# Shaping a minibinder to a DUF309 protein

A tryptophan, the largest of side chains, sits on one of the helices that form this binding site. The target is a DUF309 domain-containing protein from Paenibacillus, and the binder is a helical minibinder of 63 residues. Structures and binding effects here are all model predictions, so experiments might show something different.

Target: MKYPNAYIEYLIQFHATRDYFECHELLEEYWKEQPQDPLSELWVACIQIAVAQYHERRRNYRGAQLMYQSALKKLAVHDSGQIGLEHERLAALLEARTAACKAEAEYVDLSLPIADQQLLAFCQQLAEARGLVWLQASSALAEDVIHRHARRDRSDVIAARAAALAQRQQAAENGKG

Starting binder: RRRRRRRRRERREEARRLMRRFFYFLFNIDEFFSDGDDGDDFLPFLDRLFRRYKRLVRELARE

Structure prediction before any mutation:
């Protein structure tokens, strides 16, 4: 298969387990190790789509809207046909979810439009072999999957934010010129 | 030679920092805003982090 294993796993998790945090972990790890990949921005767009779905499902409509918009910006410049997706339909789906988030409409699971039939068949076969349900509905998930990582330790993150704020305050005081 | 090696290490470290901040804020969007903020600055902020990351990656590839 001509696609990275991390992308295949991303597609399975996205459609079969609906574990959007795992989707992000899979592609982020691949992306970090492949900084020269010409498809780099498309991988980040995929990560952002999963993160948008994560936020929307948790009713963070502002966060979801911003993530869909950021992914759409990358799709405007990079053809997702290069990663086996139907580009125009993908963009239309994200635009619809963006509008839905502005209206605070009910969350809908996305089905990414996989145009490469060999890729789709391979993902479906792997999901089935693992006992997973392709296009699993989020409504069937346990709450701990939906809210996974909400209880993550944030102490180092809080410290980094405080340091960034202090640096902005110091720069503002010094940089009057 | 030593000056060039130090510059490469510094660029790699900065790229890692930018990447960590980028992915941090993807999941912690609300922490970027403290109150009634409509989010006008968030997308430019993310774009700035990502553009700087891409610039550092291009520079590392040239060397």
């Amino acid at each position: 298969m001509k696609y990275p294993n991390a992308y295949i796993e991303y597609l399975i998790q996205f459609h079969a387990t609906r574990d959007y945090f795992e989707c992000h972990e899979l592609l982020e790890e691949y992306w970090k190790e492949q900084p020269q990949d010409p498809l780099s921005e498309l991988w980040v767009a995929c990560i952002q789509i999963a993160v948008a779905q994560y936020h929307e499902r948790r009713r963070n409509y502002r966060g979801a809207q911003l993530m869909y918009q950021s992914a759409l910006k990358k799709l405007a410049v990079h053809d997702s046909g290069q990663i086996g997706l139907e580009h125009e339909r993908l963009a239309a789906l994200l635009e619809a979810r963006t509008a839905a988030c502005k209206a605070e409409a009910e969350y809908v699971d996305l089905s990414l439009p996989i145009a490469d039939q060999q890729l789709l068949a391979f993902c479906q076969q792997l999901a089935e072999a693992r006992g997973l349900v392709w296009l699993q509905a989020s409504s069937a998930l346990a709450e701990d999957v939906i809210h996974r990582h909400a209880r993550r330790d944030r102490s180092d993150v809080i410290a980094a934010r405080a340091a960034a704020l202090a640096q902005r305050q110091q720069a503002a005081e010094n940089g009057k010129g | 030679r030593r000056r060039r090696r130090r510059r490469r290490r510094e660029r790699r470290e900065e790229a890692r920092r930018l990447m960590r901040r980028f992915f941090y804020f993807l999941f912690n969007i609300d922490e970027f805003f403290s109150d009634g903020d409509d989010g006008d600055d968030f997308l430019p902020f993310l774009d700035r982090l990502f553009r700087r990351y891409k610039r550092l990656v291009r520079e590392l590839a040239r060397e």

Every substitution is in the binder. Each round is compared with the baseline, the best design so far.

## Round 1: F23M

F23, in the binder's first helix, lies against target E28, W31 and I47. With methionine, predicted affinity is higher, and F23M enters the baseline.

M23 keeps those partners, while binder F22 gains contact with target W31 and binder V57 makes a backbone hydrogen bond to target Q36. A flexible, still hydrophobic chain may let its neighbours settle closer.

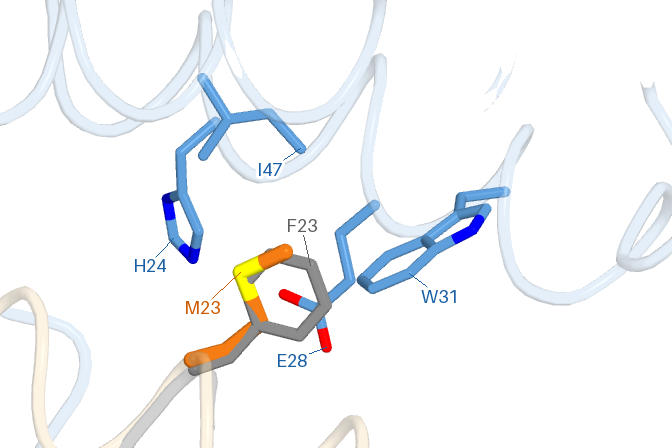
F23M beside target H24, E28, W31 and I47, with the old side chain gray, the new one orange and target residues blue. Throughout, dashed lines are the polar contacts of just the one model drawn; only those that persist from model to model count as bonds in the text.

## Round 2: F32L + D38Q + L43K

Binder F32, in the second helix, touches target R168; loop residue D38 makes a backbone hydrogen bond to target R62; and L43, in the third helix, meets target L66. Predicted affinity is much lower, with no reliable binding arrangement.

Putting a charge beside a leucine could be costly, but the three effects cannot be separated.

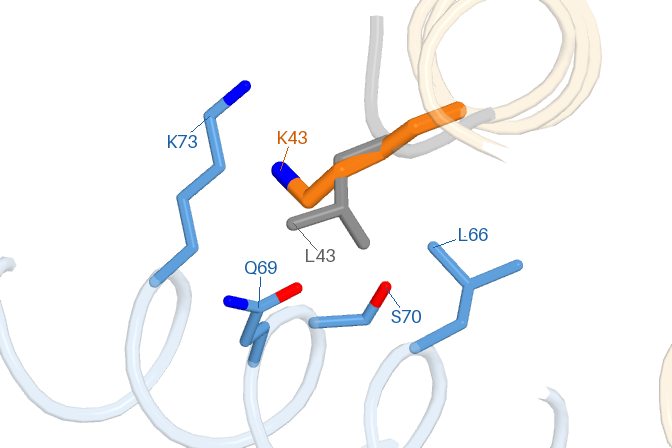
L43K near target L66, Q69, S70 and K73.

## Round 3: F42Y

F42, in the binder's third helix, rests against target L66 and M67. Adding a hydroxyl leaves predicted affinity lower.

Y42 touches the same pair. Its polar tip may be awkward there in this design, though the contacts do not explain the loss.

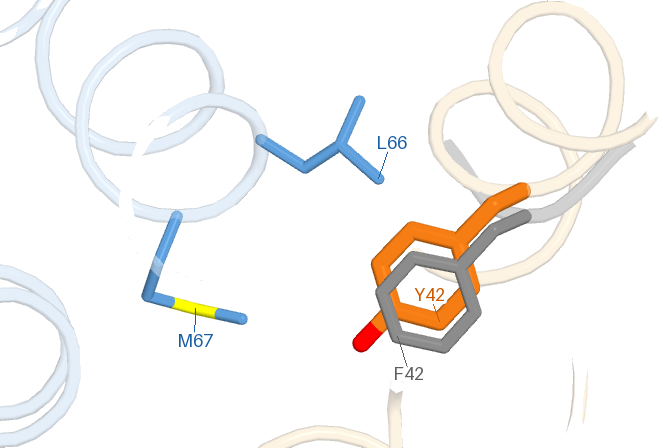
F22's counterpart in the third helix, F42, changed to tyrosine beside target L66 and M67.

## Round 4: F22L

In the first helix, binder F22 contacts target W31 and V44. Leucine gives a much lower predicted affinity, and the complex cannot be modelled with confidence.

Hydrophobicity alone seems insufficient: leucine lacks the ring's reach and flat face.

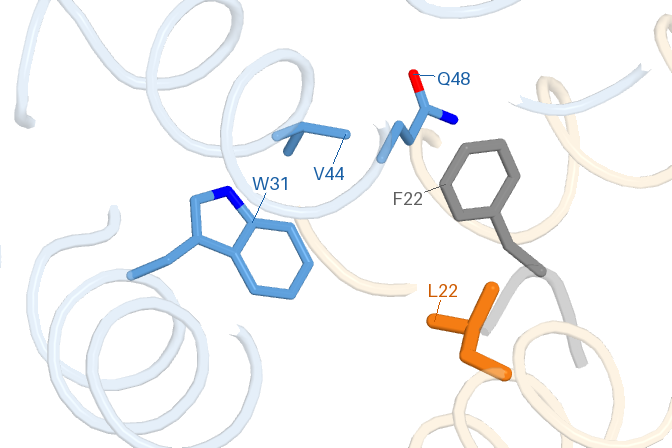
F22L with target W31, V44 and Q48.

## Round 5: E31Y

Binder E31, in the second helix, only grazes target V157 and R161. Predicted affinity is far lower with tyrosine.

Y31 sits more fully against both, so added contact is no guarantee of improvement. Losing a negative charge near the target's arginines may outweigh it.

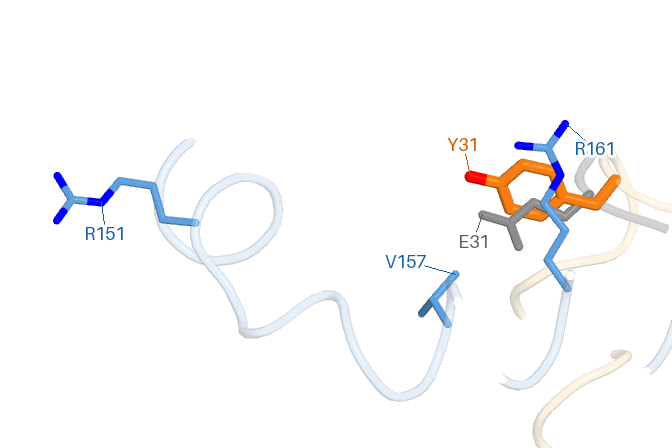
E31Y among target R151, V157 and R161.

## Round 6: F22W + M23F + F27S

All three sit in the binder's first helix. F22 touches target W31 and V44; M23 touches target E28, W31 and I47; and F27 is surrounded by target F21, H24, V51, Y54 and H149. The combination has a much lower predicted affinity and no dependable placement.

Serine would leave F27's pocket mostly empty, and tryptophan might crowd position 22, but neither is tested alone. M23F also reverses an earlier gain.

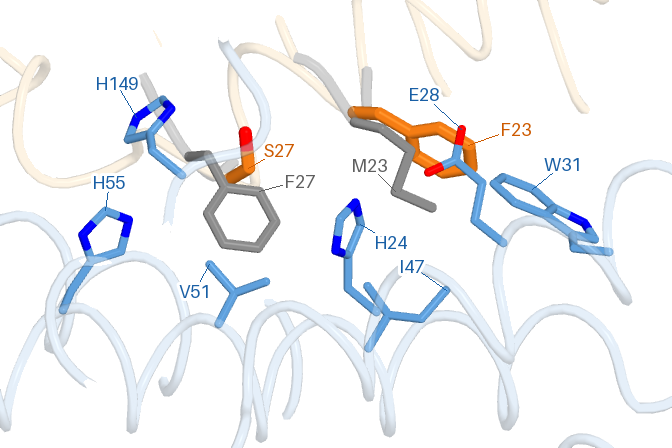
F27S and M23F laid onto the baseline pose, near target H24, E28, W31, I47, V51, H55 and H149.

## Round 7: Y53A

Binder Y53 leans on target W31 from the third helix. Cut back to alanine, it leaves predicted affinity far lower and the binder's position uncertain.

A methyl group probably cannot cover the tryptophan as a ring does.

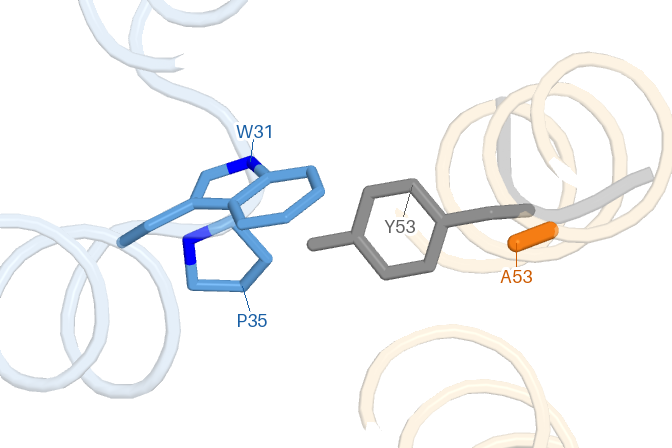
Y53A laid onto the baseline pose, beside target W31 and P35.

## Round 8: E31A + F50W + Y53F

Binder E31 brushes target V157 and R161. In the third helix, binder F50 contacts target W31, E41, V44 and K74, and Y53 contacts target W31. Predicted affinity is lower for this trio.

W50 keeps its partners and adds a hydrogen bond to target E41, F53 stays against the tryptophan, and A31 just reaches target V157. Binder V57 loses its bond to target Q36. Extra bulk or lost charge could be responsible.

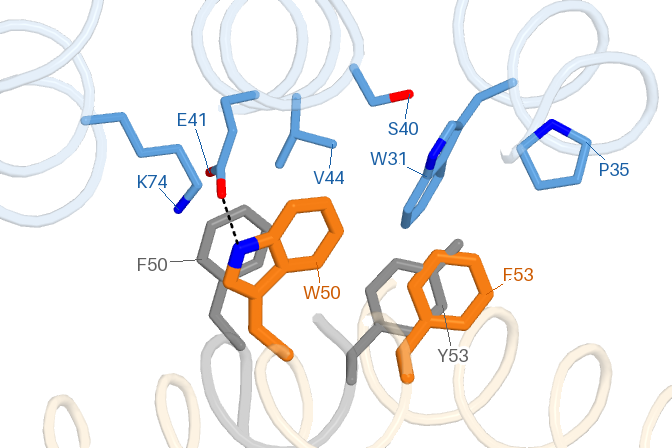
F50W and Y53F around target W31, P35, E41, V44 and K74.

## Round 9: F22V

Binder F22 still spans target W31 and V44. With valine, predicted affinity is much lower, and no trustworthy complex emerges.

Both smaller aliphatic replacements now suggest that this space needs phenylalanine's size and shape.

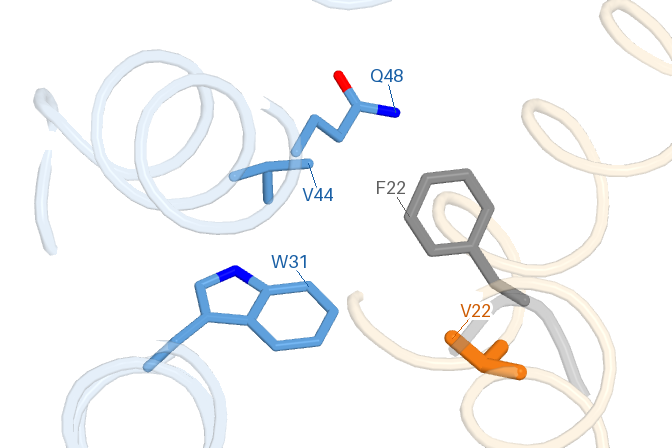
F22V with target W31, V44 and Q48.

## Round 10: Y24M

Y24, in the binder's first helix, lies along target V157 and A160. Methionine here makes predicted affinity far lower.

M24 keeps both and reaches target D156, but binder F22 loses target W31 and binder V57 loses its bond to target Q36. The rigid ring may help seat the whole binder.

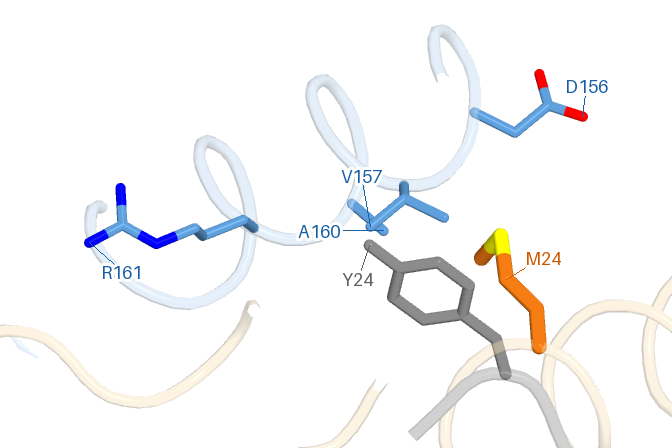
Y24M beside target D156, V157, A160 and R161.

## Round 11: M19Q

Binder M19, in the first helix, touches target W31 and K32. Predicted affinity is higher with glutamine, and M19Q joins F23M in the baseline.

Q19 retains both contacts and adds a hydrogen bond to the backbone of target K32, a likely source of the gain. Elsewhere, binder L43 reaches target Q69, while binder F22 and F50 lose target W31.

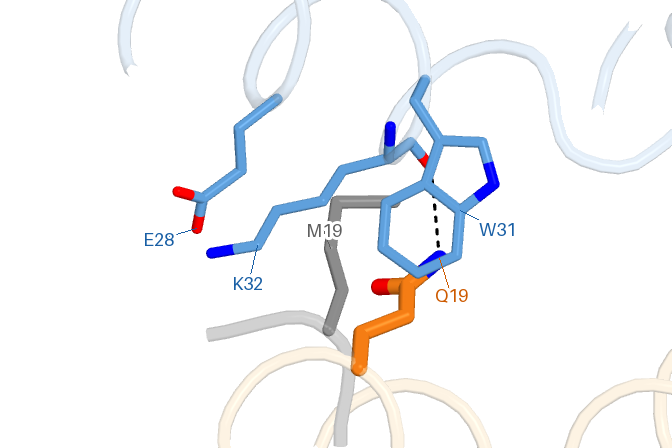
M19Q near target E28, W31 and K32.

## Round 12: N28H

Binder N28, in the loop after the first helix, makes faint contact with target H149. Predicted affinity is about the same with histidine, so the baseline stands.

H28 forms a hydrogen bond to target H149, perhaps worth little more than the bonds to water it replaces.

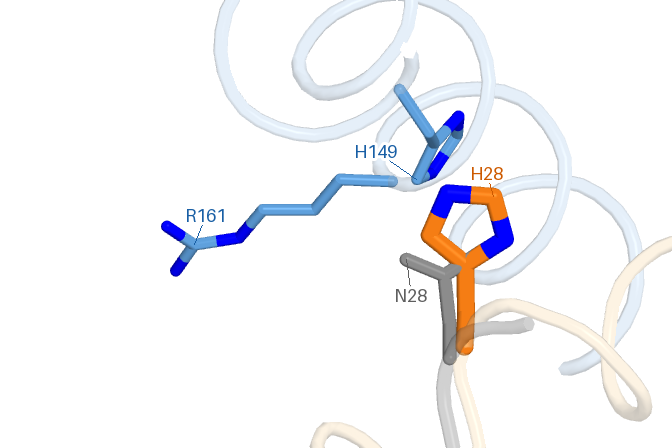
N28H with target H149 and R161.

## Round 13: M23Q + E31N + F42S

Binder M23 contacts target E28, W31 and I47, E31 currently has no steady partner, and F42 covers target L66 and M67. Together, the substitutions give a far lower predicted affinity and no convincing docked structure.

Two hydrophobic contacts turn polar at once, a plausible cause, although no single substitution can be blamed.

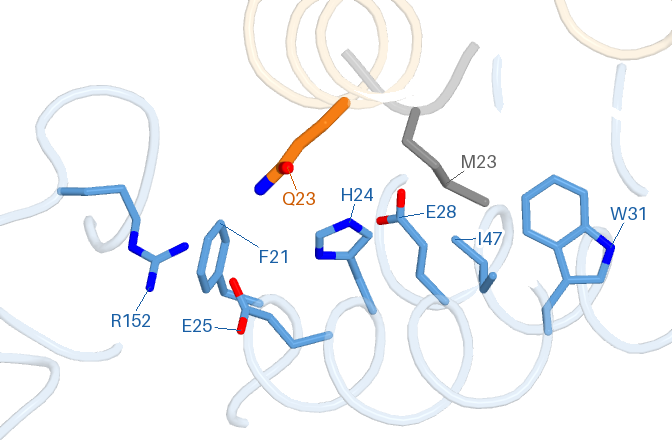
M23Q near target H24, E28, W31 and I47.

## Round 14: R20D + F42Y + F50H

Binder R20, in the first helix, skims target K32; F42 lies against target L66 and M67; and F50 meets target E41, V44 and K74. This time predicted affinity is higher, and all three are carried forward.

D20 forms a salt bridge with target K32, replacing like charges with opposite ones. H50 hydrogen-bonds to target E41 and still touches V44, while Y42 keeps its partners. Binder F22 regains target W31 and F33 reaches target G63, though binder L43 loses target Q69 and D47 loses a salt bridge to target K73. Since F42Y was unfavorable alone, the new polar pairings probably supply the gain, in unknown shares.

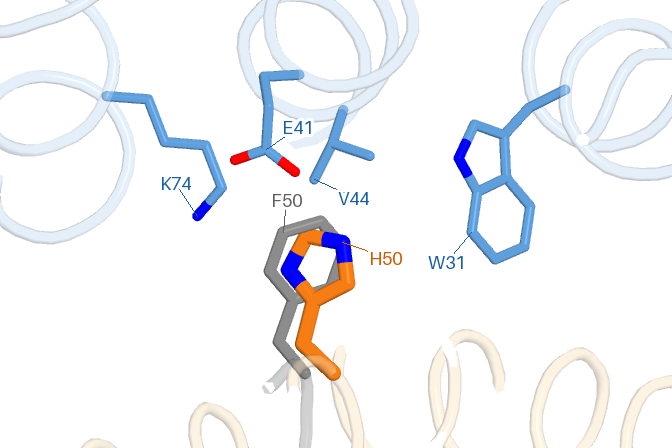
F50H among target W31, E41, V44 and K74.

## Round 15: F45R

F45, in the binder's third helix, has no lasting target contact. Arginine leaves predicted affinity essentially unchanged and is not kept.

R45 also finds no partner, which probably explains why so large a chemical change matters so little.

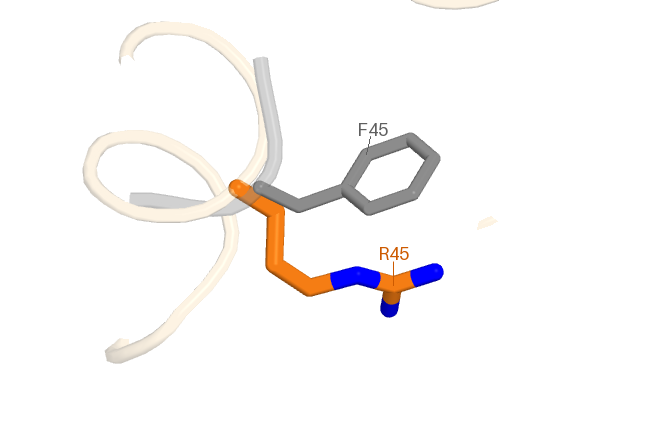
F45R, with no target residue close enough to draw.

## Round 16: I29P

Binder I29, at the start of the second helix, touches target H55, G63 and L66. With proline, predicted affinity is roughly level, and the baseline stays.

P29 keeps target H55 and G63 but loses L66. Other changes may cancel out: binder E31 gains a salt bridge to target R154, for example, while binder D40 loses one to target R62. Proline is often tolerated where a helix begins.

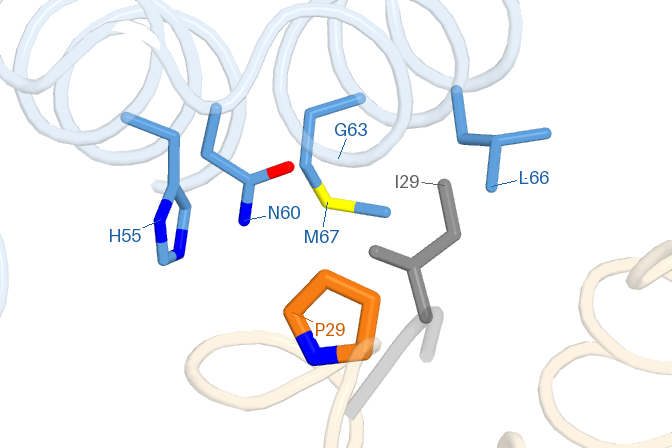
I29P near target H55, N60, G63, L66 and M67.

## The resulting design

The best design comes from round 14 and carries M19Q + R20D + F23M + F42Y + F50H. Its interface is confidently modelled, and its predicted affinity is much higher than the starting binder's.

Final binder: RRRRRRRRRERREEARRLQDRFMYFLFNIDEFFSDGDDGDDYLPFLDRLHRRYKRLVRELARE

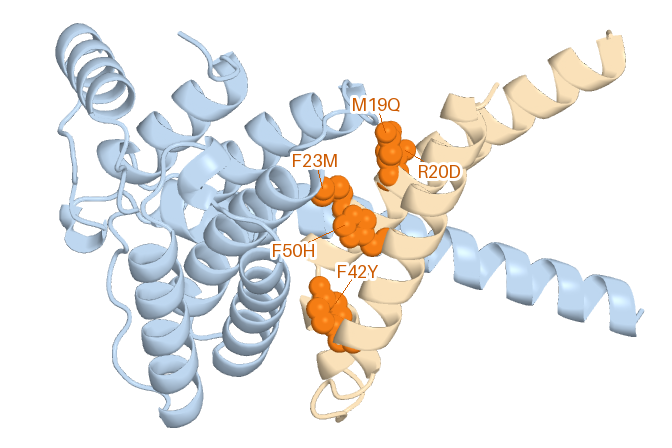
The final complex, with the target pale blue, the binder pale orange and side chains that differ from the start as orange spheres.

## What this target wants

The predictions favor hydrophobic cover around target W31: phenylalanine at binder position 22, flexible methionine at 23 and an aromatic ring at 53. They also favor tyrosine at binder 24, against target V157. Binder F27 fills the pocket around target F21, V51 and Y54, and binder positions 42 and 43 cover target L66, though the evidence for keeping these large and hydrophobic comes from combined substitutions.

Around this core, the predictions favor matched polar groups: glutamine at binder 19 for the backbone of target K32 and, as tested together, aspartate at 20 for that lysine's charge and histidine at 50 for target E41. Glutamate at binder 31 suits the nearby target arginines, while binder 28, 29 and 45 show some latitude.

The changes to avoid, on these predictions, are removing the rings at binder 22, 24 or 53, putting tyrosine at 31, and making several core contacts polar at once.